Reshaping a minibinder against a tyrosine-type recombinase from Iocasia fonsfrigidae

The surface covered by the binder was a lysine-rich patch of helices and loops on a tyrosine-type recombinase/integrase from Iocasia fonsfrigidae. The target sequence may represent a single domain of that protein, and the binder was a helical minibinder of 66 residues.

Target sequence: MFCVNKKLGLRYYSLNEIKKVIQITQNLKHKTILVFIYSSGLRVSEVVKIKMNHIDIERKMLRVPQGKGKKDRYTILSDTALLYLRAYRSKYKIYEWLFPGRGEKHLSVRSVQKIFKKAVSKGI

Starting binder: SAKELLLKKMKKFVKKQVKKGVYPDYRDIKEAFKDTAKKLGISKKEFKELLDEGYDYAMNYDDYNQ

The two are predicted to dock like this:
């Protein structure tokens, strides 16, 4: 379940509200990010740091590095997340970061928060 | 001006790509226009500013073109 207390605002969102946000998001890259967060229980700070070598498509798993001296955690990628990942990869060139931002950087947490906030203002 | 012309070309490129179903990333815009910027005498600093504007246009395309 998507939790807004994790840096997206002060409001909790229902499952139906999150589904609407995903549905109205036109940008495939942004839609894929939201699906990853929602369906795989990722923090925004985790999703922006995903690299392709973190993903095991055959096993439907995503490795989430935990930081210095901590064991990585693994989460399952839903069939929906894998479907969107396939569509995203077919249209976007991916180098280091699955979700690139400005320059050579990954997409920022703030950018993801703005994407979500805009979709909420339009759909809810 | 050369900067205004390049920005207009960037926005046109973004519109064309979105019509094909792809919102271009920063790198796509950079690669599409780096040689043109050089030919127009646009400095690296100015080009970076234009790239930021072009990328912002792409990122918010649906807001600008509803």
């Amino acid at each position: 379940m998507f939790c807004v207390n994790k840096k997206l605002g002060l409001r909790y969102y229902s499952l139906n509200e999150i589904k609407k946000v995903i549905q109205i998001t036109q940008n495939l890259k942004h839609k894929t990010i939201l699906v990853f967060i929602y369906s795989s229980g990722l923090r925004v700070s985790e999703v922006v740091k995903i690299k392709m070598n973190h993903i095991d498509i055959e096993r439907k798993m995503l490795r989430v590095p935990q930081g210095k001296g901590k064991k990585d955690r693994y989460t399952i990628l839903s069939d929906t997340a894998l479907l969107y990942l396939r569509a995203y990869r077919s249209k976007y060139k991916i180098y280091e970061w699955l979700f690139p931002g400005r320059g050579e950087k990954h997409l920022s947490v703030r950018s993801v928060q703005k994407i979500f906030k805009k979709a909420v203002s339009k759909g809810i | 001006s050369a900067k205004e012309l390049l920005l207009k070309k960037m926005k046109k490129f973004v519109k064309k790509q979105v019509k094909k179903g792809v919102y271009p990333d920063y790198r796509d815009i950079k690669e599409a226009f780096k040689d043109t910027a050089k030919k127009l005498g646009i400095s690296k600093k100015e080009f970076k500013e234009l790239l930021d504007e072009g990328y912002d246009y792409a990122m918010n395309y649906d807001d600008y073109n509803q």

In the starting model, a binder loop carrying Val22, Tyr23 and Asp25 lay against target Gln26, Asn27, Lys29, Lys91 and Tyr92. The binder's second helix reached target Tyr95, Arg102 and Gly103, while its third ran from Arg102 to Lys118 and Lys122. All structures and binding effects described here were computed, not measured, and may be mistaken. Each step mutated the best design so far, called the parent, and was judged against it.

The first step changed binder Met59 to Glu in the third helix, where the methionine had rested against target Ser111. The modelled interaction got stronger. Glu59 formed a salt bridge with target Lys29 and a hydrogen bond with His30, which suggested that a carboxylate suited this polar, basic spot better than a hydrophobic chain. Elsewhere, binder Tyr26 and Lys30 engaged target Glu104, although the contact with Gln26 made by binder Asp62 and the bridge from binder Asp63 to Lys122 were lost. This variant became the parent.

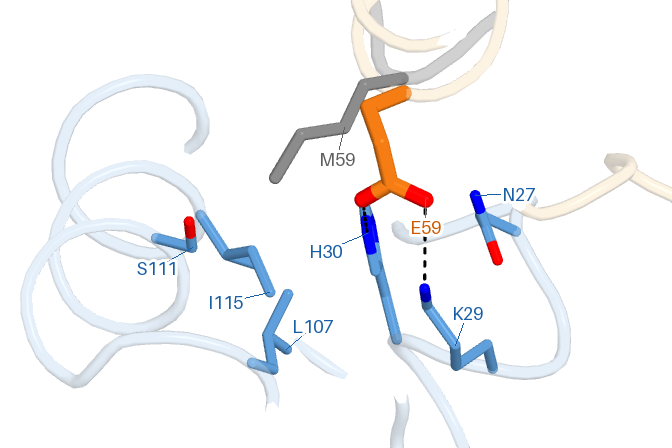
Met59 to Glu near target Lys29, His30 and Ser111, with the old side chain in gray, the new one in orange and target residues in blue. The close-ups each come from a single predicted structure, whose polar contacts are dashed; the text counts only contacts that most of the models share.

The second step combined Tyr23 to Val, Glu59 to Leu and Asp63 to Glu. Binder Tyr23 had lain against target Gln26 and Asn27, with a backbone hydrogen bond to Tyr92. Glu59 had held Lys29 and His30, and Asp63 had paired with Lys118. The set was predicted to be very harmful and was dropped. No reliable binding arrangement emerged. Losing both an aromatic ring and a charge pair was a plausible cause, but the mutations could not be separated.

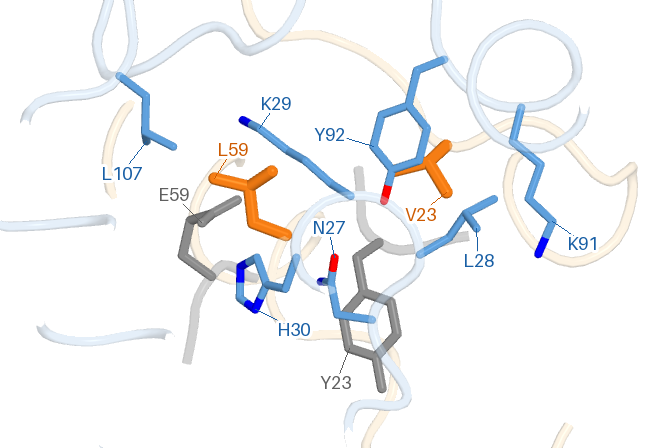
Glu59 to Leu and Tyr23 to Val, with target Asn27, Lys29, His30, Lys91 and Tyr92.

Step three replaced binder Tyr26 with Glu in the second helix. The ring had covered target Arg102, Gly103 and Glu104. The variant was predicted to bind more weakly, so the tyrosine stayed. Glu26 made a hydrogen bond to the Gly103 backbone but gave up the packing, and the salt bridges from binder Arg27 and Lys30 to target Glu104 disappeared. A broad ring probably fitted this loop better than an acid placed beside another acid.

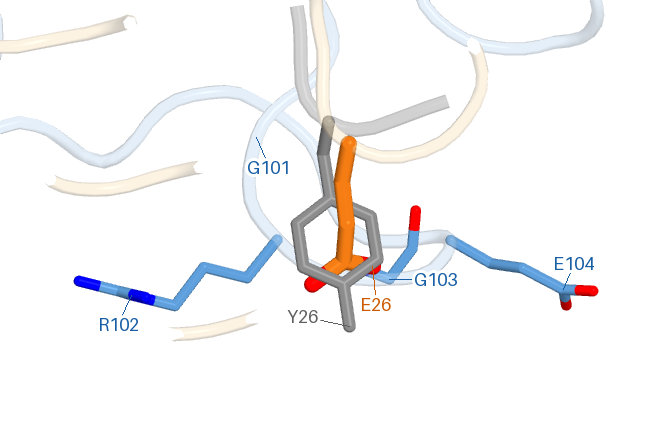
Tyr26 to Glu beside the target loop from Gly101 to Glu104.

In step four, Asp25 to Gln altered a binder loop residue that, in the parent, touched only target Pro100. The mutation was predicted to be helpful and was carried forward. Gln25 hydrogen-bonded to target Lys29 and nestled against Lys29, Tyr92 and Pro100. Binder Tyr55 also gained a hydrogen bond to Lys29, while binder Arg27 lost its bridge to Glu104. The longer, neutral side chain seemed to fill this partly nonpolar niche while still offering the lysine a polar partner.

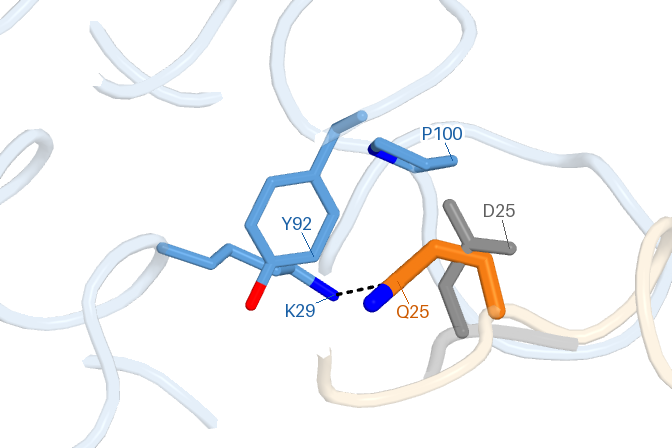
Asp25 to Gln among target Lys29, Tyr92 and Pro100.

Step five changed Ala58 to Ser at a position in the binder's third helix that had no lasting contact with the target. The modelled interaction strengthened, and this design became the parent. Ser58 did not engage the target either, but binder Asp56 gained a salt bridge with target Arg102. Any benefit was presumably indirect, and the contacts did not show how it arose.

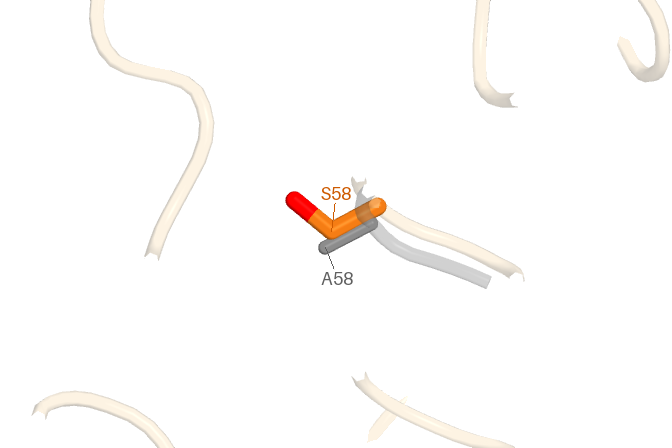
Ala58 to Ser, with no target residue near enough to be drawn.

The sixth step brought together Val22 to Ile, Arg27 to Tyr and Asp52 to Asn. Binder Val22 had sat against target Lys91 and Tyr92, Arg27 against Tyr95 and Glu104, and Asp52 against Arg102. Predicted binding was much weaker, and the parent was retained. The variant could not be placed on the target with confidence. Extra bulk at position 22 or the loss of negative charge near Arg102 might have contributed, though neither was tested alone.

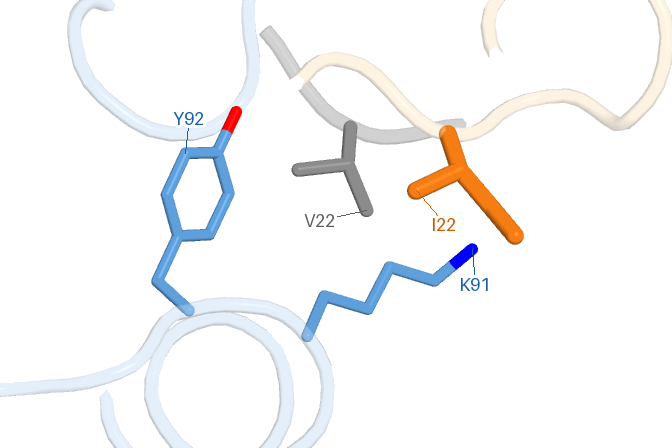
Val22 to Ile near target Lys91 and Tyr92, with the variant overlaid on the parent's pose.

Step seven made the mutations Gly21 to Gln, Tyr55 to Asn and Asn60 to Trp. Binder Gly21 had only grazed target Lys91 and Tyr92, and Asn60 had no persistent partner in the parent. Tyr55 had hydrogen-bonded to Lys29 and lain across Gly101 and Arg102. Together the changes were predicted to be strongly harmful and were discarded. The model gave no dependable complex. Removing the ring at position 55 may have mattered, as may replacing a glycine, which permits loop geometries that other residues resist.

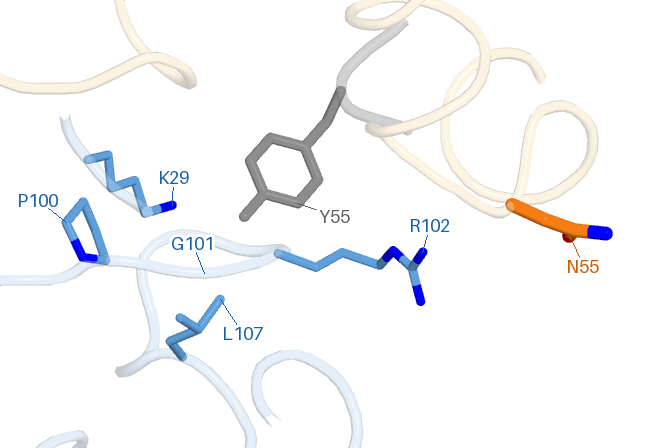
Tyr55 to Asn near target Lys29, Gly101 and Arg102, with the variant overlaid on the parent's pose.

Step eight combined Gly21 to Val, Lys30 to Leu and Glu59 to Asp. Besides the lightly contacting glycine, this affected the salt bridge from binder Lys30 to target Glu104 and the bonds from Glu59 to target Lys29 and His30. The modelled interaction became far weaker, and nothing was kept. No convincing pose was found. Aspartate preserved the charge at position 59 but may have been too short, although either companion mutation could also have been responsible.

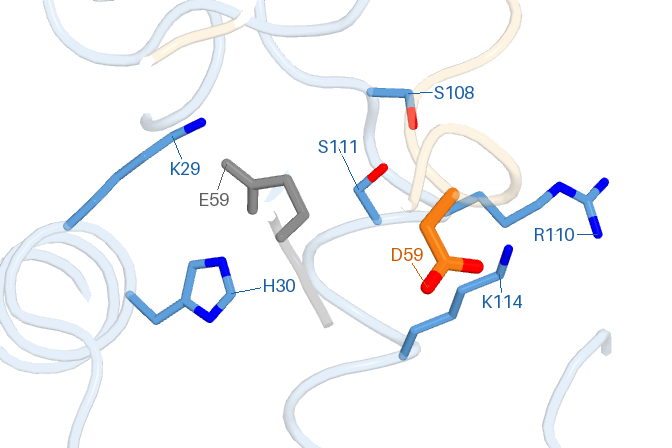
Glu59 to Asp near target Lys29, His30 and Ser111, with the variant overlaid on the parent's pose.

Step nine was Tyr55 to Phe alone, which removed the hydroxyl from the binder residue that bonded to target Lys29 and covered Gly101 and Arg102. This variant was predicted to bind much more weakly and was set aside. The binder shifted, leaving Phe55 without a stable contact. Binder Val22 left target Lys91 and Tyr92, and Tyr23 moved onto them from Asn27. In this particular parent, the hydrogen bond may have helped to hold the binder in register.

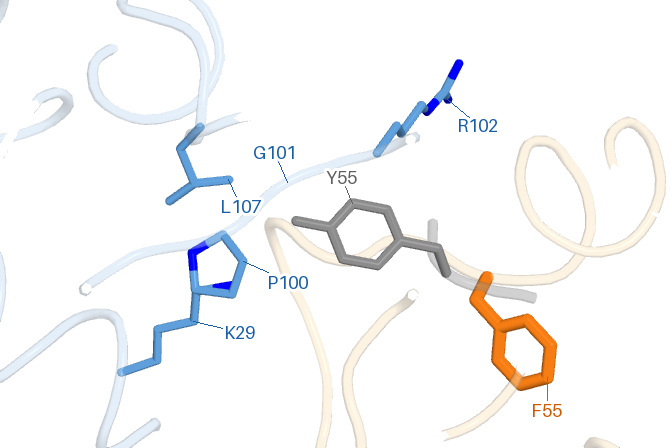
Tyr55 to Phe beside target Lys29, Pro100, Gly101 and Arg102.

The tenth step introduced Gly21 to Ile, Tyr55 to Gln and Asn60 to Asp. Of the original binder residues, only Tyr55 had been closely engaged, with target Lys29, Gly101 and Arg102. The predicted effect was very harmful, so the parent stood. No trustworthy interface was obtained. Glutamine could offer hydrogen bonds but not a flat aromatic face, although its effect was confounded with those of the other mutations.

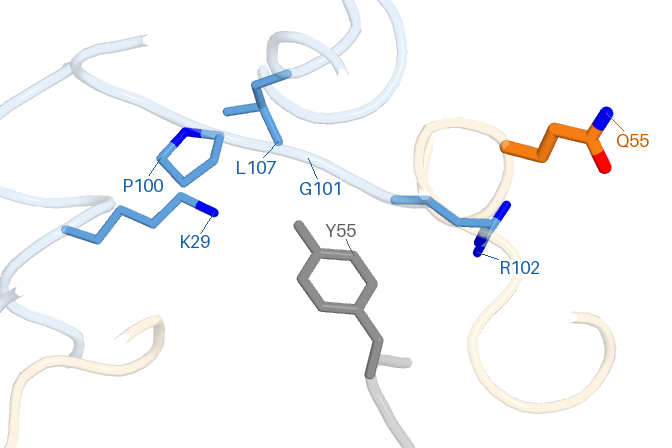
Tyr55 to Gln near target Lys29, Gly101 and Arg102, with the variant overlaid on the parent's pose.

In step eleven, Asp28 to Thr altered a residue of the binder's second helix that merely brushed target Lys93. Predicted binding weakened sharply, and the aspartate was retained. The variant had no well-defined position on the target, an effect that so slight a contact did not explain. The charge may have complemented the basic surface, or the branched threonine may have disturbed the helix.

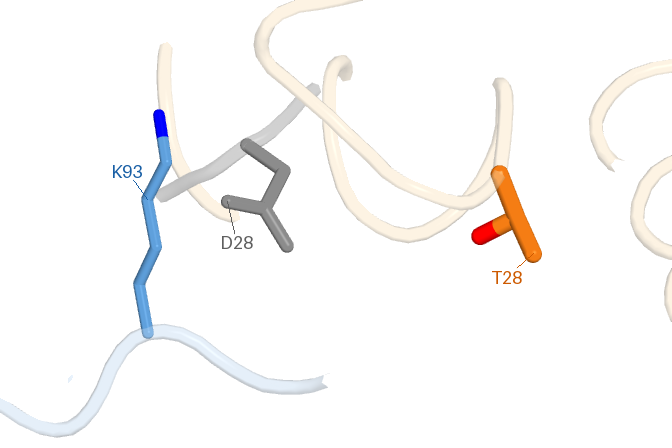
Asp28 to Thr near target Lys93, with the variant overlaid on the parent's pose.

Step twelve reversed a charge with Arg27 to Glu. The binder's arginine had leaned on target Tyr95 and Glu104. The mutation was predicted to be harmless but brought no clear gain, and it was not adopted. Glu27 still touched Tyr95, while binder Tyr26 and Lys30 lost their contacts with Glu104. Apparently neither a positive charge here nor those links to Glu104 were essential.

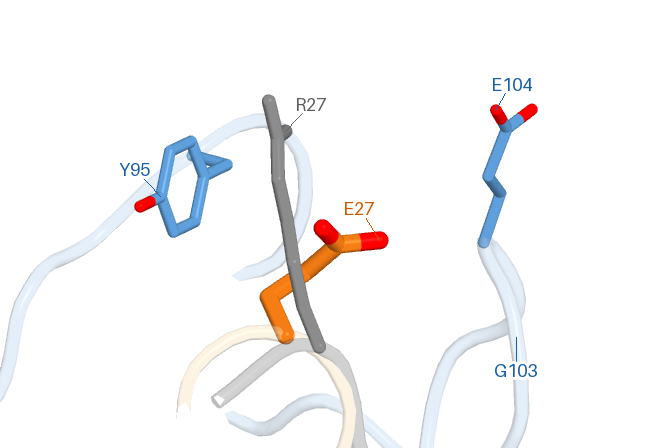
Arg27 to Glu with target Tyr95, Gly103 and Glu104.

Step thirteen changed Asp62 to His late in the binder's third helix, where the aspartate had rested on target Gln26. The modelled interaction was essentially unchanged, and the parent remained. His62 made the same contact, suggesting that this edge of the interface did not require an acid. The bridge from binder Asp56 to target Arg102 vanished without evident cost.

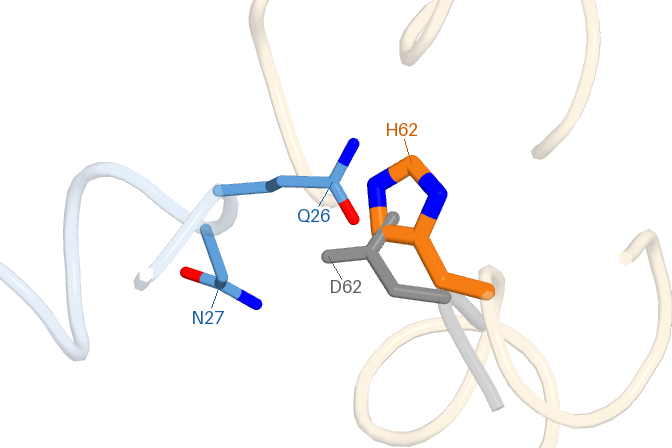
Asp62 to His beside target Gln26 and Asn27.

Step fourteen tested Asn60 to Asp by itself, at a binder position with no consistent target contact in the parent. The variant was predicted to bind far more weakly and was not kept. The pose shifted, with Asp60 taking over the salt bridge to target Lys29 and the hydrogen bond to His30 from Glu59. Binder Asp63 also stopped packing against Lys118. The added acid seemed to compete with its neighbour and pull the helix out of place.

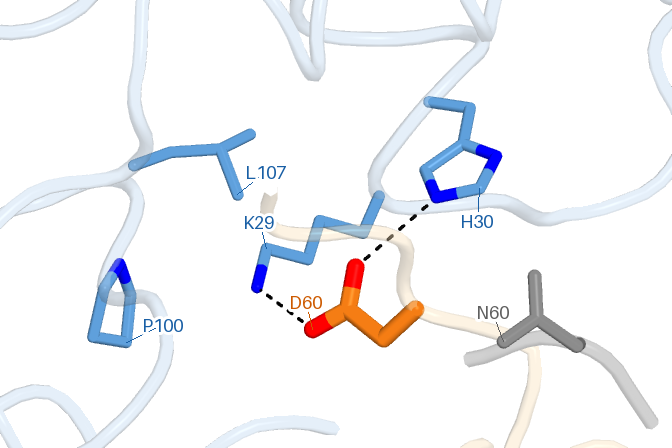
Asn60 to Asp near target Lys29 and His30, with the parent binder overlaid on the new pose.

Step fifteen combined Lys30 to Ala, Tyr55 to His and Glu59 to Val. Binder Lys30 had paired with target Glu104, Tyr55 had contacted Lys29, Gly101 and Arg102, and Glu59 had bonded to Lys29 and His30. The combination was predicted to be severely harmful and was rejected. No credible complex was modelled. Altering several polar links at once probably cost too much, but the share of each was unknown.

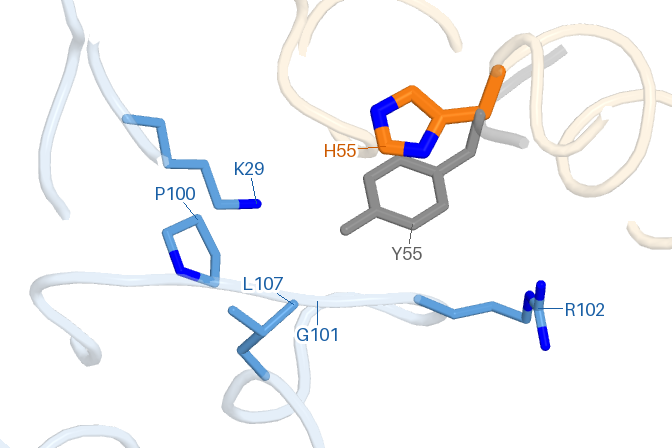
Tyr55 to His near target Lys29, Gly101 and Arg102, with the variant overlaid on the parent's pose.

Step sixteen joined Arg27 to Tyr, Leu51 to Ala and Tyr55 to Phe. Binder Arg27 had touched target Tyr95 and Glu104, Leu51 had no regular target contact, and Tyr55 had bonded to Lys29 while covering Gly101 and Arg102. The variant was predicted to bind more tightly, and all three mutations were kept. Tyr27 lay against target Lys93 and Tyr95 and hydrogen-bonded to the Lys93 backbone. Ala51 remained unengaged, Phe55 stayed on Gly101 and Arg102, and binder Asp52 gained a hydrogen bond to the Gly103 backbone. Phe55 alone had been predicted to be very harmful, so its companions evidently changed its setting. Tyr27 may have supplied an alternative anchor, but it had also appeared in the unfavorable sixth step, and no single mutation could be credited.

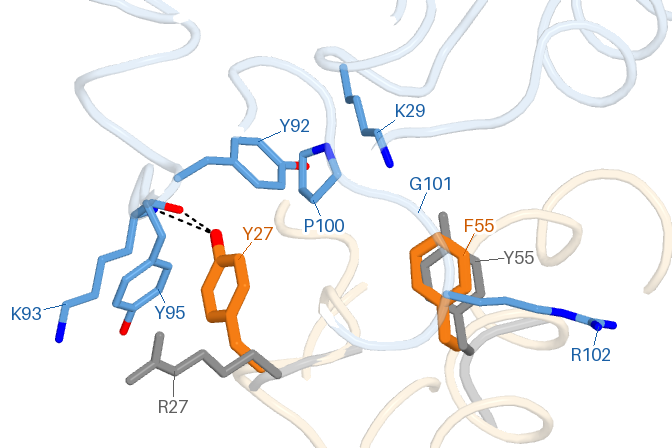
Tyr55 to Phe and Arg27 to Tyr, with target Lys29, Lys93, Tyr95, Gly101 and Arg102.

That variant was the best design overall, with a confidently modelled interface and much tighter predicted binding than the starting binder. It carried Asp25 to Gln, Arg27 to Tyr, Leu51 to Ala, Tyr55 to Phe, Ala58 to Ser and Met59 to Glu.

Final binder: SAKELLLKKMKKFVKKQVKKGVYPQYYDIKEAFKDTAKKLGISKKEFKELADEGFDYSENYDDYNQ

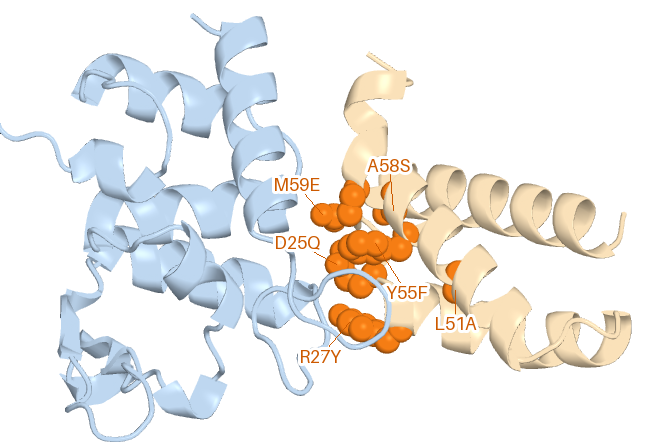
The whole final complex, with the target in pale blue, the binder in pale orange and the side chains that differ from the start as orange spheres.

Taken together, the predictions favored a binder that surrounded target Lys29 with polar partners and laid aromatic rings on the nearby loops. Glutamate at binder position 59 served Lys29 and His30, and glutamine at 25 fitted among Lys29, Tyr92 and Pro100. Rings at 26 and 55 covered the loop from Gly101 to Gly103, with phenylalanine at 55 favored only in the company of Tyr27 and Ala51. Serine was preferred to alanine at 58, for unclear reasons. In the final model, binder Val22 and Tyr23 held the region around target Tyr92, Asp52 and Asp56 met Arg102, and Asp63 paired with Lys118 and Lys122, although these residues were not tested singly. Positions 27 and 62 tolerated changes of charge.

The predictions argued against adding acids indiscriminately to match this basic surface, particularly at binder positions 26 and 60, and against replacing Asp28 with threonine. Every variant that replaced Gly21 or Glu59, or put a smaller polar residue at 55, also had much weaker predicted binding, though each carried other mutations that may have shared the blame.